Client: What is the target, and where does the binder sit?

Consultant: It is precorrin-2 dehydrogenase from Aquificaceae, possibly just one domain. The site combines a loop with a helical surface rich in lysine and arginine. All structures and binding outcomes here are computed, and nothing is measured.

Client: The target sequence is: MSSYFPVYLDLKDKEVLVIGGGRVATRKVKTLLEFTKNITIVSPKVTEELKNLIKEKKIKWIDRKFKPSDLKDKFLVVVAVDDIKLQKRVFNLCEKRGILCNSVDSPKYCNFIFPSIIKRGDLVISISTSGKVPALSRALREKIEECLPENIEEIMKELEIIRKSEEKGEERQKKLLRLARELLKNF

The starting 68-residue minibinder is: GLFMSEEAAQEIFDLLKDEKYEEAYDAMMELLDAQGQEALLDELFDAYEEGTPEAYWNIFDKIREAAQ

Backbone model:
Amino acid sequence: MSSYFPVYLDLKDKEVLVIGGGRVATRKVKTLLEFTKNITIVSPKVTEELKNLIKEKKIKWIDRKFKPSDLKDKFLVVVAVDDIKLQKRVFNLCEKRGILCNSVDSPKYCNFIFPSIIKRGDLVISISTSGKVPALSRALREKIEECLPENIEEIMKELEIIRKSEEKGEERQKKLLRLARELLKNF
Amino acid sequence: GLFMSEEAAQEIFDLLKDEKYEEAYDAMMELLDAQGQEALLDELFDAYEEGTPEAYWNIFDKIREAAQ
């Protein structure tokens, strides 16, 4: 029944809009900042933590309520307020304009969902129950994160060096797979 | 320019008369968005946020005037 297809979006040079400045907005901005700095926040008020992030990371803050014109040139929008009517209004515009929209805790006003995320450098592991059982996604994320080697980033670097320095082909692929399995055997 | 057929205008009028403000908003939003009317979309959103019958009637009248 669920049609949520898992992809990794390249947010380089893509504009992200976050509507809201409360605790939920702050958490979403922190997650997004691991992938992009091209974030605009529109909200008349922000938490102190979010205010510090805006200053430190030099992200844009529009100190007023949302207007439809804020959607111009946006690739991805997060509606981080609990106003259901606002969520619906924003979602409908996003749908017509082909903009990715997530209204927090309101699946019917989402055309994409956030997974649980483990990020270690360039390694990203995403866990999703398609929004059905968020507690299970969180529990799985914690279990998997416990199992990852502390040096997983170093392992990735070693394998990447071999990949870049050796001739492309099946032999390199087989070597990399063997080495990856060996380096991860106690995981 | 903005185009609004007599049929569209009548539909929105009837929705407003019947106090179906959410449906009226949706109809006006669709009309304005399809024709790139960003400024009027912002004003429609202002009417939704005010949320009074008068605000909805006022923006409808403004849209009709702009379509002439």

How do they meet?

Consultant: Binder helix 2 lies along target Lys85 to Arg97, while helix 3 reaches the loop around Phe66. Every residue we name from 65 upward is the target's, and lower numbers are the binder's.

Client: What does D26S + E30R + E49D do?

Consultant: Predicted affinity decreases sharply, and no reliable pose emerges. In helix 2, Asp26 and Glu30 originally form salt bridges with target Arg89 and Lys96. Serine removes one charge and arginine reverses the other, probably costing more than shortening Glu49, which only grazes the loop.

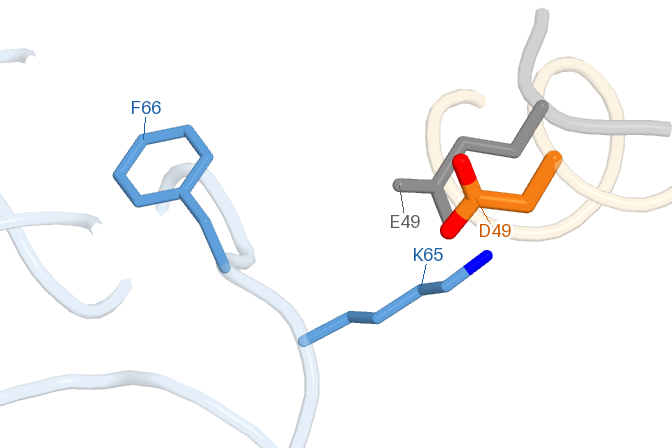
E49D near target Lys65 and Phe66, with the old side chain gray, the new one orange and target residues blue. Each close-up shows one of several predicted models, with close polar atoms joined by dashes; the discussion ignores those that don't recur across predictions.

Client: And Y25I + E30D + D42N + F45Y?

Consultant: This variant is far less likely to bind, by the model, and cannot be placed reliably. It alters Tyr25 against target Arg89, the Glu30 salt bridge, Asp42's hydrogen bonds to Ser69, and Phe45's packing among Phe66, Pro68, Leu86 and Arg89. No single edit can be blamed.

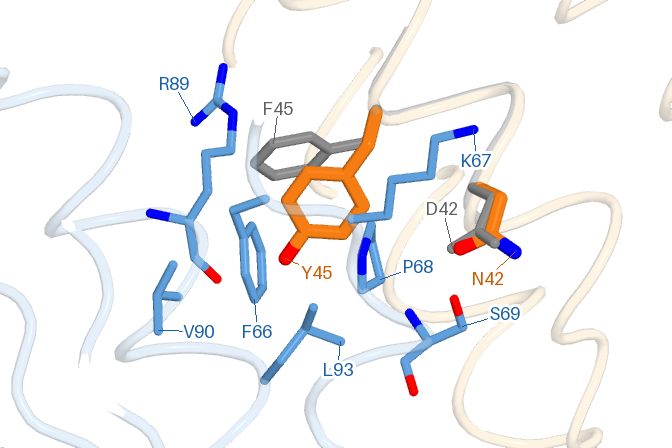
F45Y and D42N, overlaid on the earlier pose, near target Phe66, Ser69 and Arg89.

Client: What about M29Q alone?

Consultant: It is computed to be strongly unfavorable, leaving the pose uncertain. Met29 in helix 2 rests against target Leu93 and Lys96, so this design may depend on that nonpolar contact.

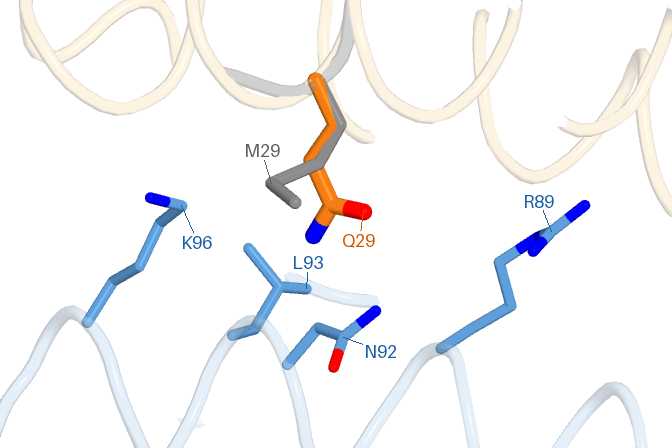
M29Q, overlaid on the earlier pose, near target Arg89, Leu93 and Lys96.

Client: How does E22F fare?

Consultant: It underperforms in silico, with no dependable pose. Glu22 in helix 2 pairs with target Lys85 and Lys88, and an uncharged ring cannot replace those salt bridges.

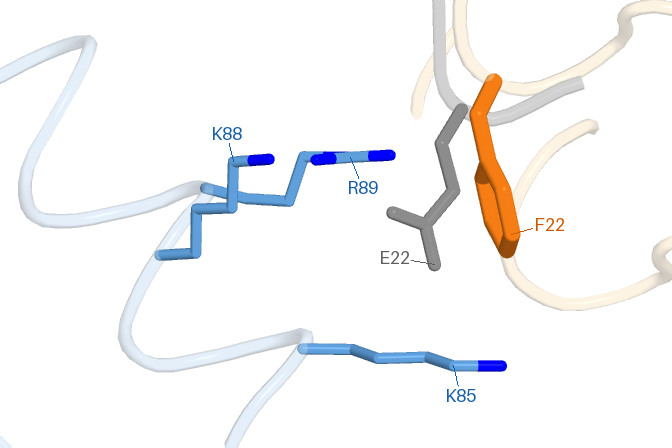
E22F beside target Lys85, Lys88 and Arg89.

Client: What happens with D26Q + D42V + E49W?

Consultant: Expect greatly reduced affinity, as the model finds no settled arrangement. Glutamine lacks Asp26's charge for target Arg89, and valine cannot make Asp42's hydrogen bonds to Ser69. Either loss could matter, as could tryptophan's bulk at the interface edge.

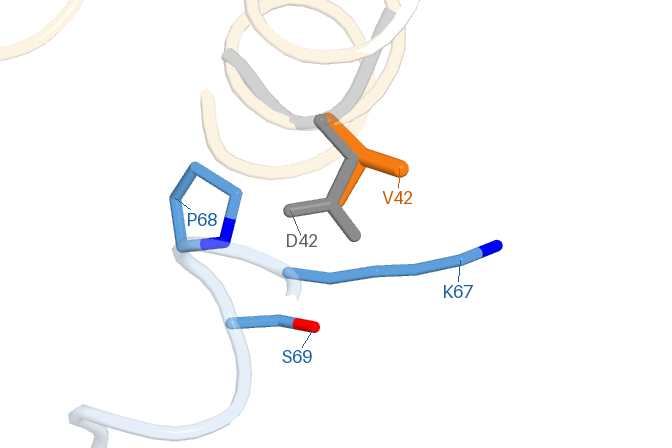
D42V, overlaid on the earlier pose, near target Lys67, Pro68 and Ser69.

Client: And E38R + F45L + E49S?

Consultant: Predicted affinity decreases steeply, and the placement is unclear. These helix 3 edits put a positive charge where Glu38 pairs with target Arg97, shrink the well-packed Phe45 and trim peripheral Glu49. Repulsion and lost packing are both plausible causes.

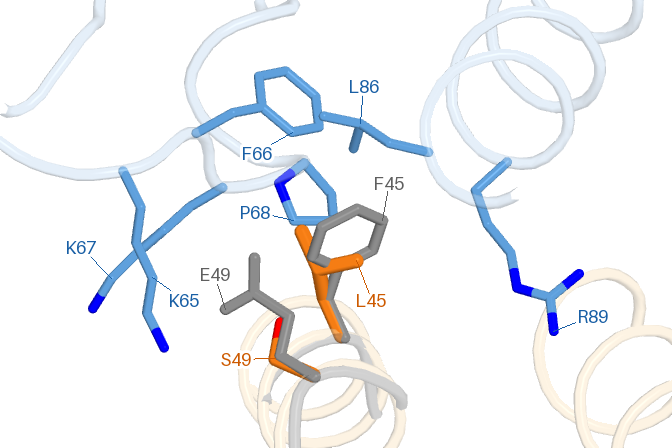
F45L and E49S, overlaid on the earlier pose, near target Lys65, Phe66, Pro68 and Leu86.

Client: What of E38L + Y48R + Y56F?

Consultant: The combination is computed to be unfavorable and lacks a trustworthy pose. Leucine cannot keep Glu38's salt bridge. Tyr48 in helix 3 lies against target Lys85 and Arg89 and hydrogen-bonds to the Leu86 backbone, so arginine there may be repelled. Tyr56 has no lasting target contact.

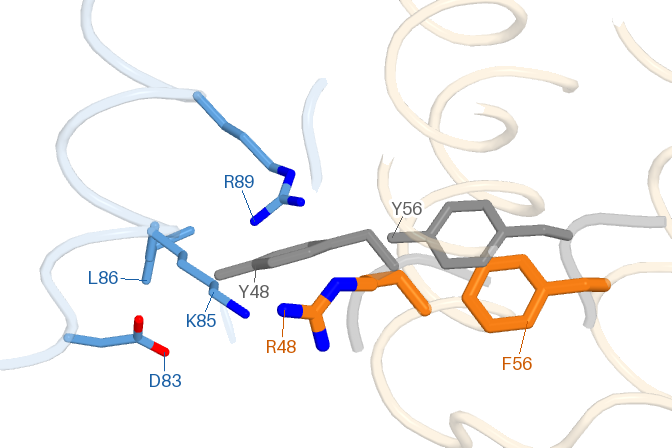
Y48R and Y56F, with target Asp83, Lys85, Leu86 and Arg89.

Client: How about E30D + E38D + F45W?

Consultant: Predicted affinity increases, making this the best design so far. Trp45 keeps phenylalanine's packing and adds a hydrogen bond to the target Phe66 backbone, presumably through its ring NH. Asp30 still pairs with Lys96, but Asp38 hardly reaches Arg97, and the Glu22–Lys88 and Asp26–Arg89 bridges disappear. Tryptophan is a plausible source of the gain, though no variant isolates it.

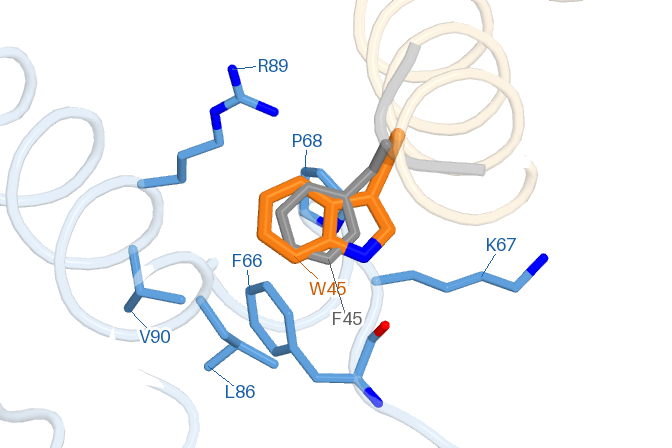
F45W among target Phe66, Pro68, Leu86 and Arg89.

Client: On that design, what does L44A do?

Consultant: It is expected to reduce affinity. Neither side chain at this helix 3 position steadily touches the target. Asp26 regains Arg89 while Met29 loses Lys96, but those shifts do not clearly explain the result.

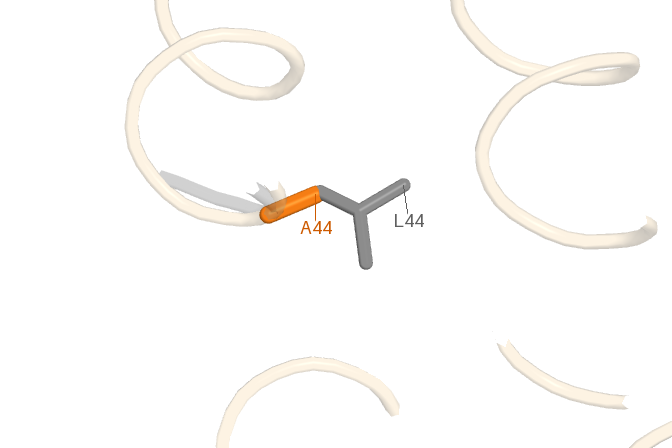
L44A, with no target residue close enough to draw.

Client: And Y25E + D26A + D38N + D42H?

Consultant: It underperforms badly in silico, without a credible pose. Asp26 and Asp38 have only faint contacts to lose, so the likelier causes are removing Tyr25's ring from target Arg89 and replacing Asp42 at Ser69.

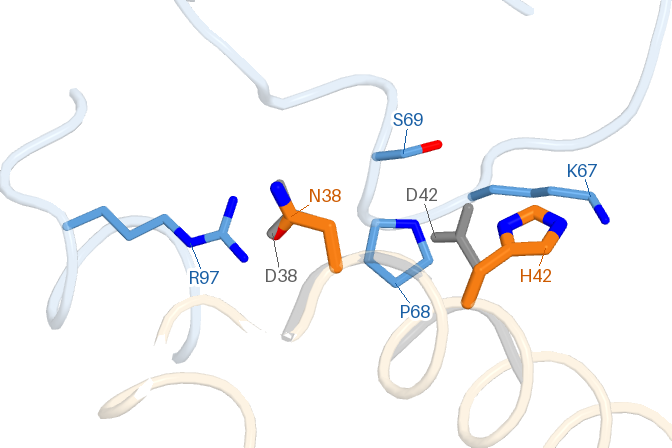
D42H and D38N, overlaid on the earlier pose, near target Lys67, Ser69 and Arg97.

Client: What about L2V + Y25F + M29E?

Consultant: By the model, it is less likely to bind. Position 2 stays off the interface, Phe25 still covers target Arg89, and Glu29 keeps Leu93 but loses Lys96. Asp26 and Asp38 recover salt bridges and Leu41 meets Pro68. Those gains may be outweighed by losing Trp45's hydrogen bond, the Glu22–Arg89 bridge and Tyr48's contact with Lys85.

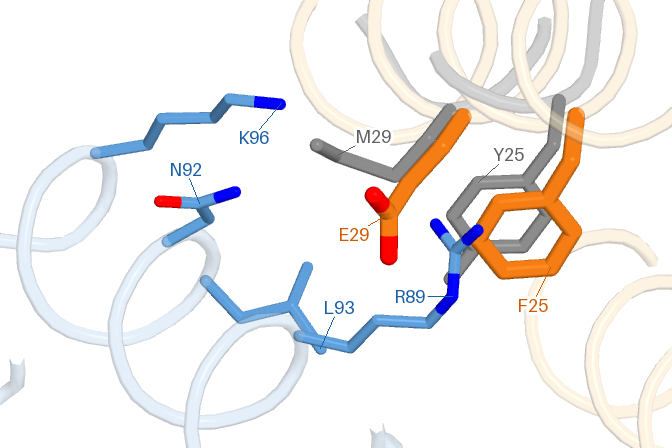
M29E and Y25F near target Arg89, Leu93 and Lys96.

Client: What does M29Q do in the design with Trp45?

Consultant: Here it is expected to enhance affinity, and it joins the best design so far. Gln29 gives up methionine's contact with target Lys96, keeps Leu93 and hydrogen-bonds to the Arg89 backbone. Asp26 now pairs with Lys88 and Arg89, and Tyr48 hydrogen-bonds to Asp83. The same edit is strongly unfavorable in the starting design, so the earlier edits may position the amide to find a partner.

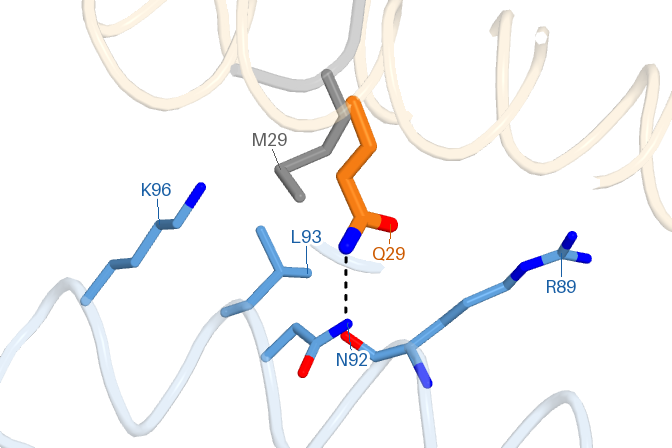
M29Q beside target Arg89, Asn92, Leu93 and Lys96.

Client: Next, K17E + E19G + Y25F + A27L?

Consultant: This set is computed to be highly unfavorable, with no reliable placement. Only Tyr25 steadily touches the target, and phenylalanine preserves that packing in an earlier variant. The contacts leave this unexplained, though glycine in a loop or added bulk at 27 might disturb the binder's fold.

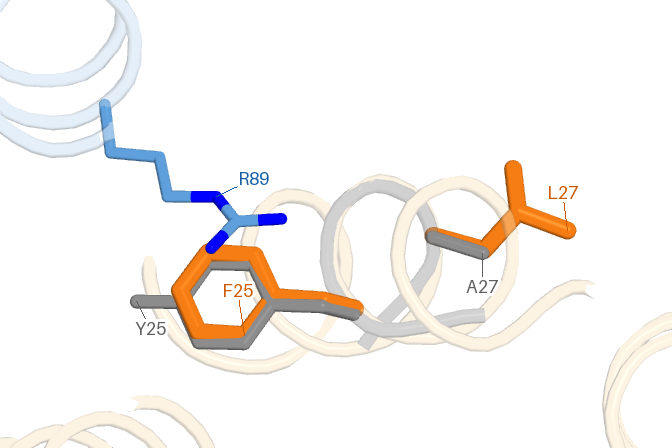
Y25F and A27L, overlaid on the earlier pose, with target Arg89.

Client: And E22L + Q29L + D33L?

Consultant: Predicted affinity decreases greatly. Leu22 loses the salt bridges to target Lys85 and Arg89, Leu29 loses the backbone hydrogen bond, and Leu33 trades its Arg97 bridge for broader packing. Asp38 picks up Arg97 and Trp45 reaches Leu93, while Asp26 and Tyr48 lose contacts. Nonpolar packing seems a poor substitute for these polar pairings.

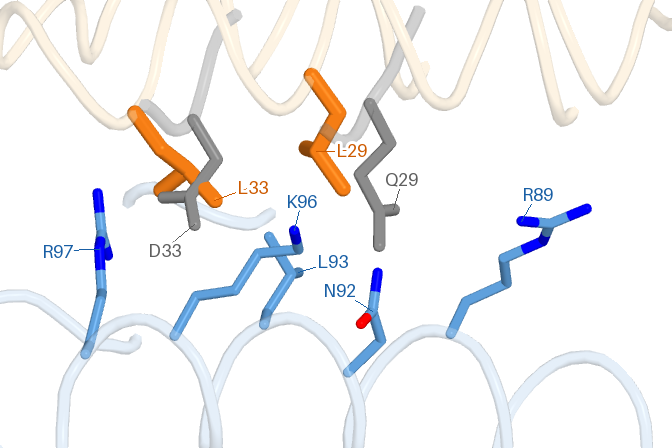
D33L and Q29L near target Arg89, Leu93, Lys96 and Arg97.

Client: How does F13Y + Q35N + L44A + I63V fare?

Consultant: It outperforms the best design so far in silico and replaces it. None of these positions steadily contacts the target, so the effect is presumably indirect. Gln29 gains packing on target Arg89 and Leu41 on Pro68, while Tyr48 keeps only Arg89. L44A alone is unfavorable in an earlier design, and no edit can take individual credit.

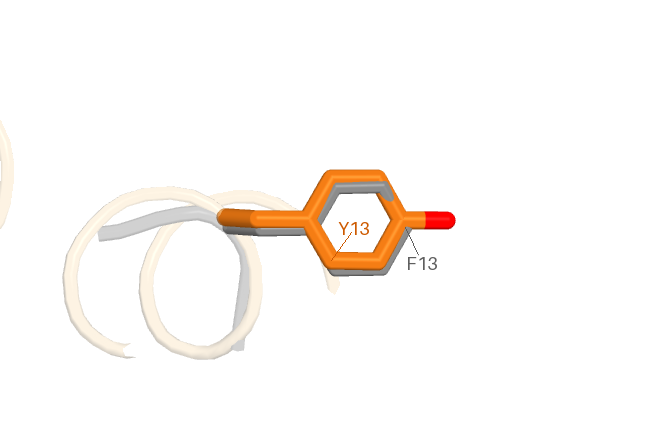
F13Y, with no target residue near enough to show.

Client: What about Q29W + D42F + Y48Q?

Consultant: The model makes it much less likely to bind and gives no firm pose. Bulky rings replace Gln29 and Asp42, which hydrogen-bond to target Arg89 and Ser69, and Tyr48's ring leaves Arg89. Crowding and lost bonds could both contribute.

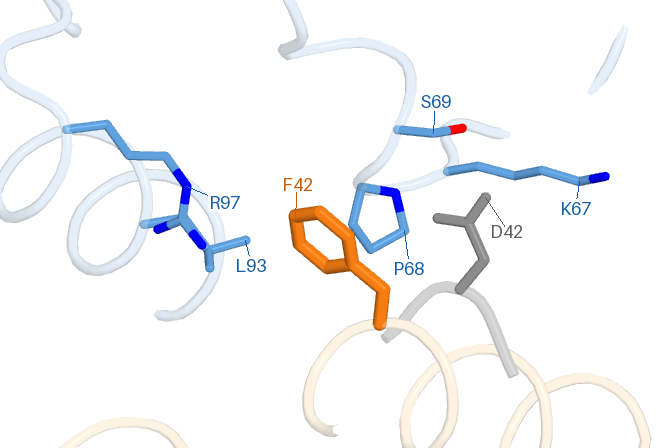
D42F near target Lys67, Pro68 and Ser69.

Client: And E22Q + D26K + L41Y + D42Y?

Consultant: A large reduction in affinity is expected, with the pose unresolved. Neutralizing Glu22 and reversing Asp26 removes the acids facing target Lys85, Lys88 and Arg89. The tyrosines may also crowd Pro68 and Ser69, where Leu41 and Asp42 sit.

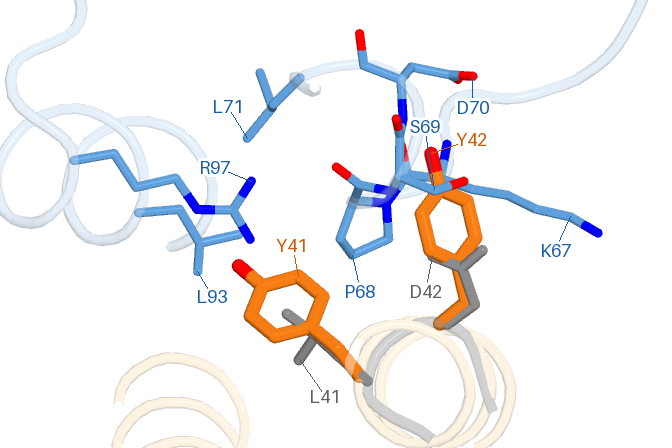
D42Y and L41Y, overlaid on the earlier pose, near target Lys67, Pro68 and Ser69.

Client: Which design is best overall?

Consultant: The one carrying F13Y + M29Q + E30D + Q35N + E38D + L44A + F45W + I63V. Its predicted affinity is far above the start's, and its interface is modelled with confidence.

Its sequence is: GLFMSEEAAQEIYDLLKDEKYEEAYDAMQDLLDANGQDALLDEAWDAYEEGTPEAYWNIFDKVREAAQ

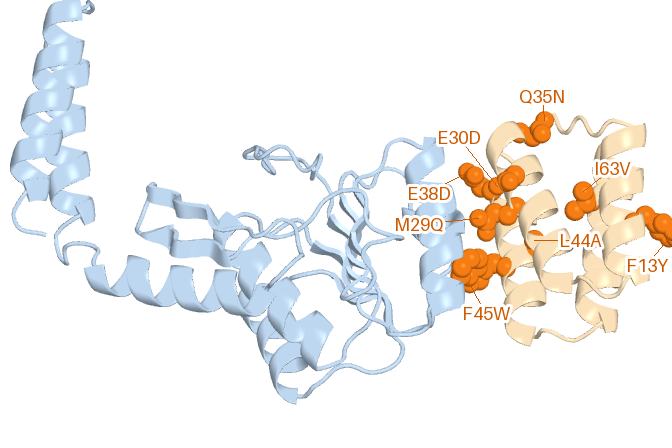
The final complex, with the target pale blue, the binder pale orange and side chains that differ from the start as orange spheres.

Client: So what does this target want from a binder?

Consultant: The predictions favor acids along helix 2: Glu22 and Asp26 for target Lys85, Lys88 and Arg89, Asp30 for Lys96, and Asp33 for Arg97. They favor aromatic rings at 25 and 48 against Arg89 and, in the improved setting, glutamine at 29 to reach its backbone. Facing the loop and Ser69, they favor Leu41 on Pro68, Asp42 for hydrogen bonding, and Trp45 for both packing and a bond to the Phe66 backbone.

They argue against putting positive charges opposite this basic surface, swapping helix 2's acids for nonpolar residues, or replacing Asp42, though most of that evidence comes from combined edits. An edit's predicted value can also reverse as the rest of the binder changes.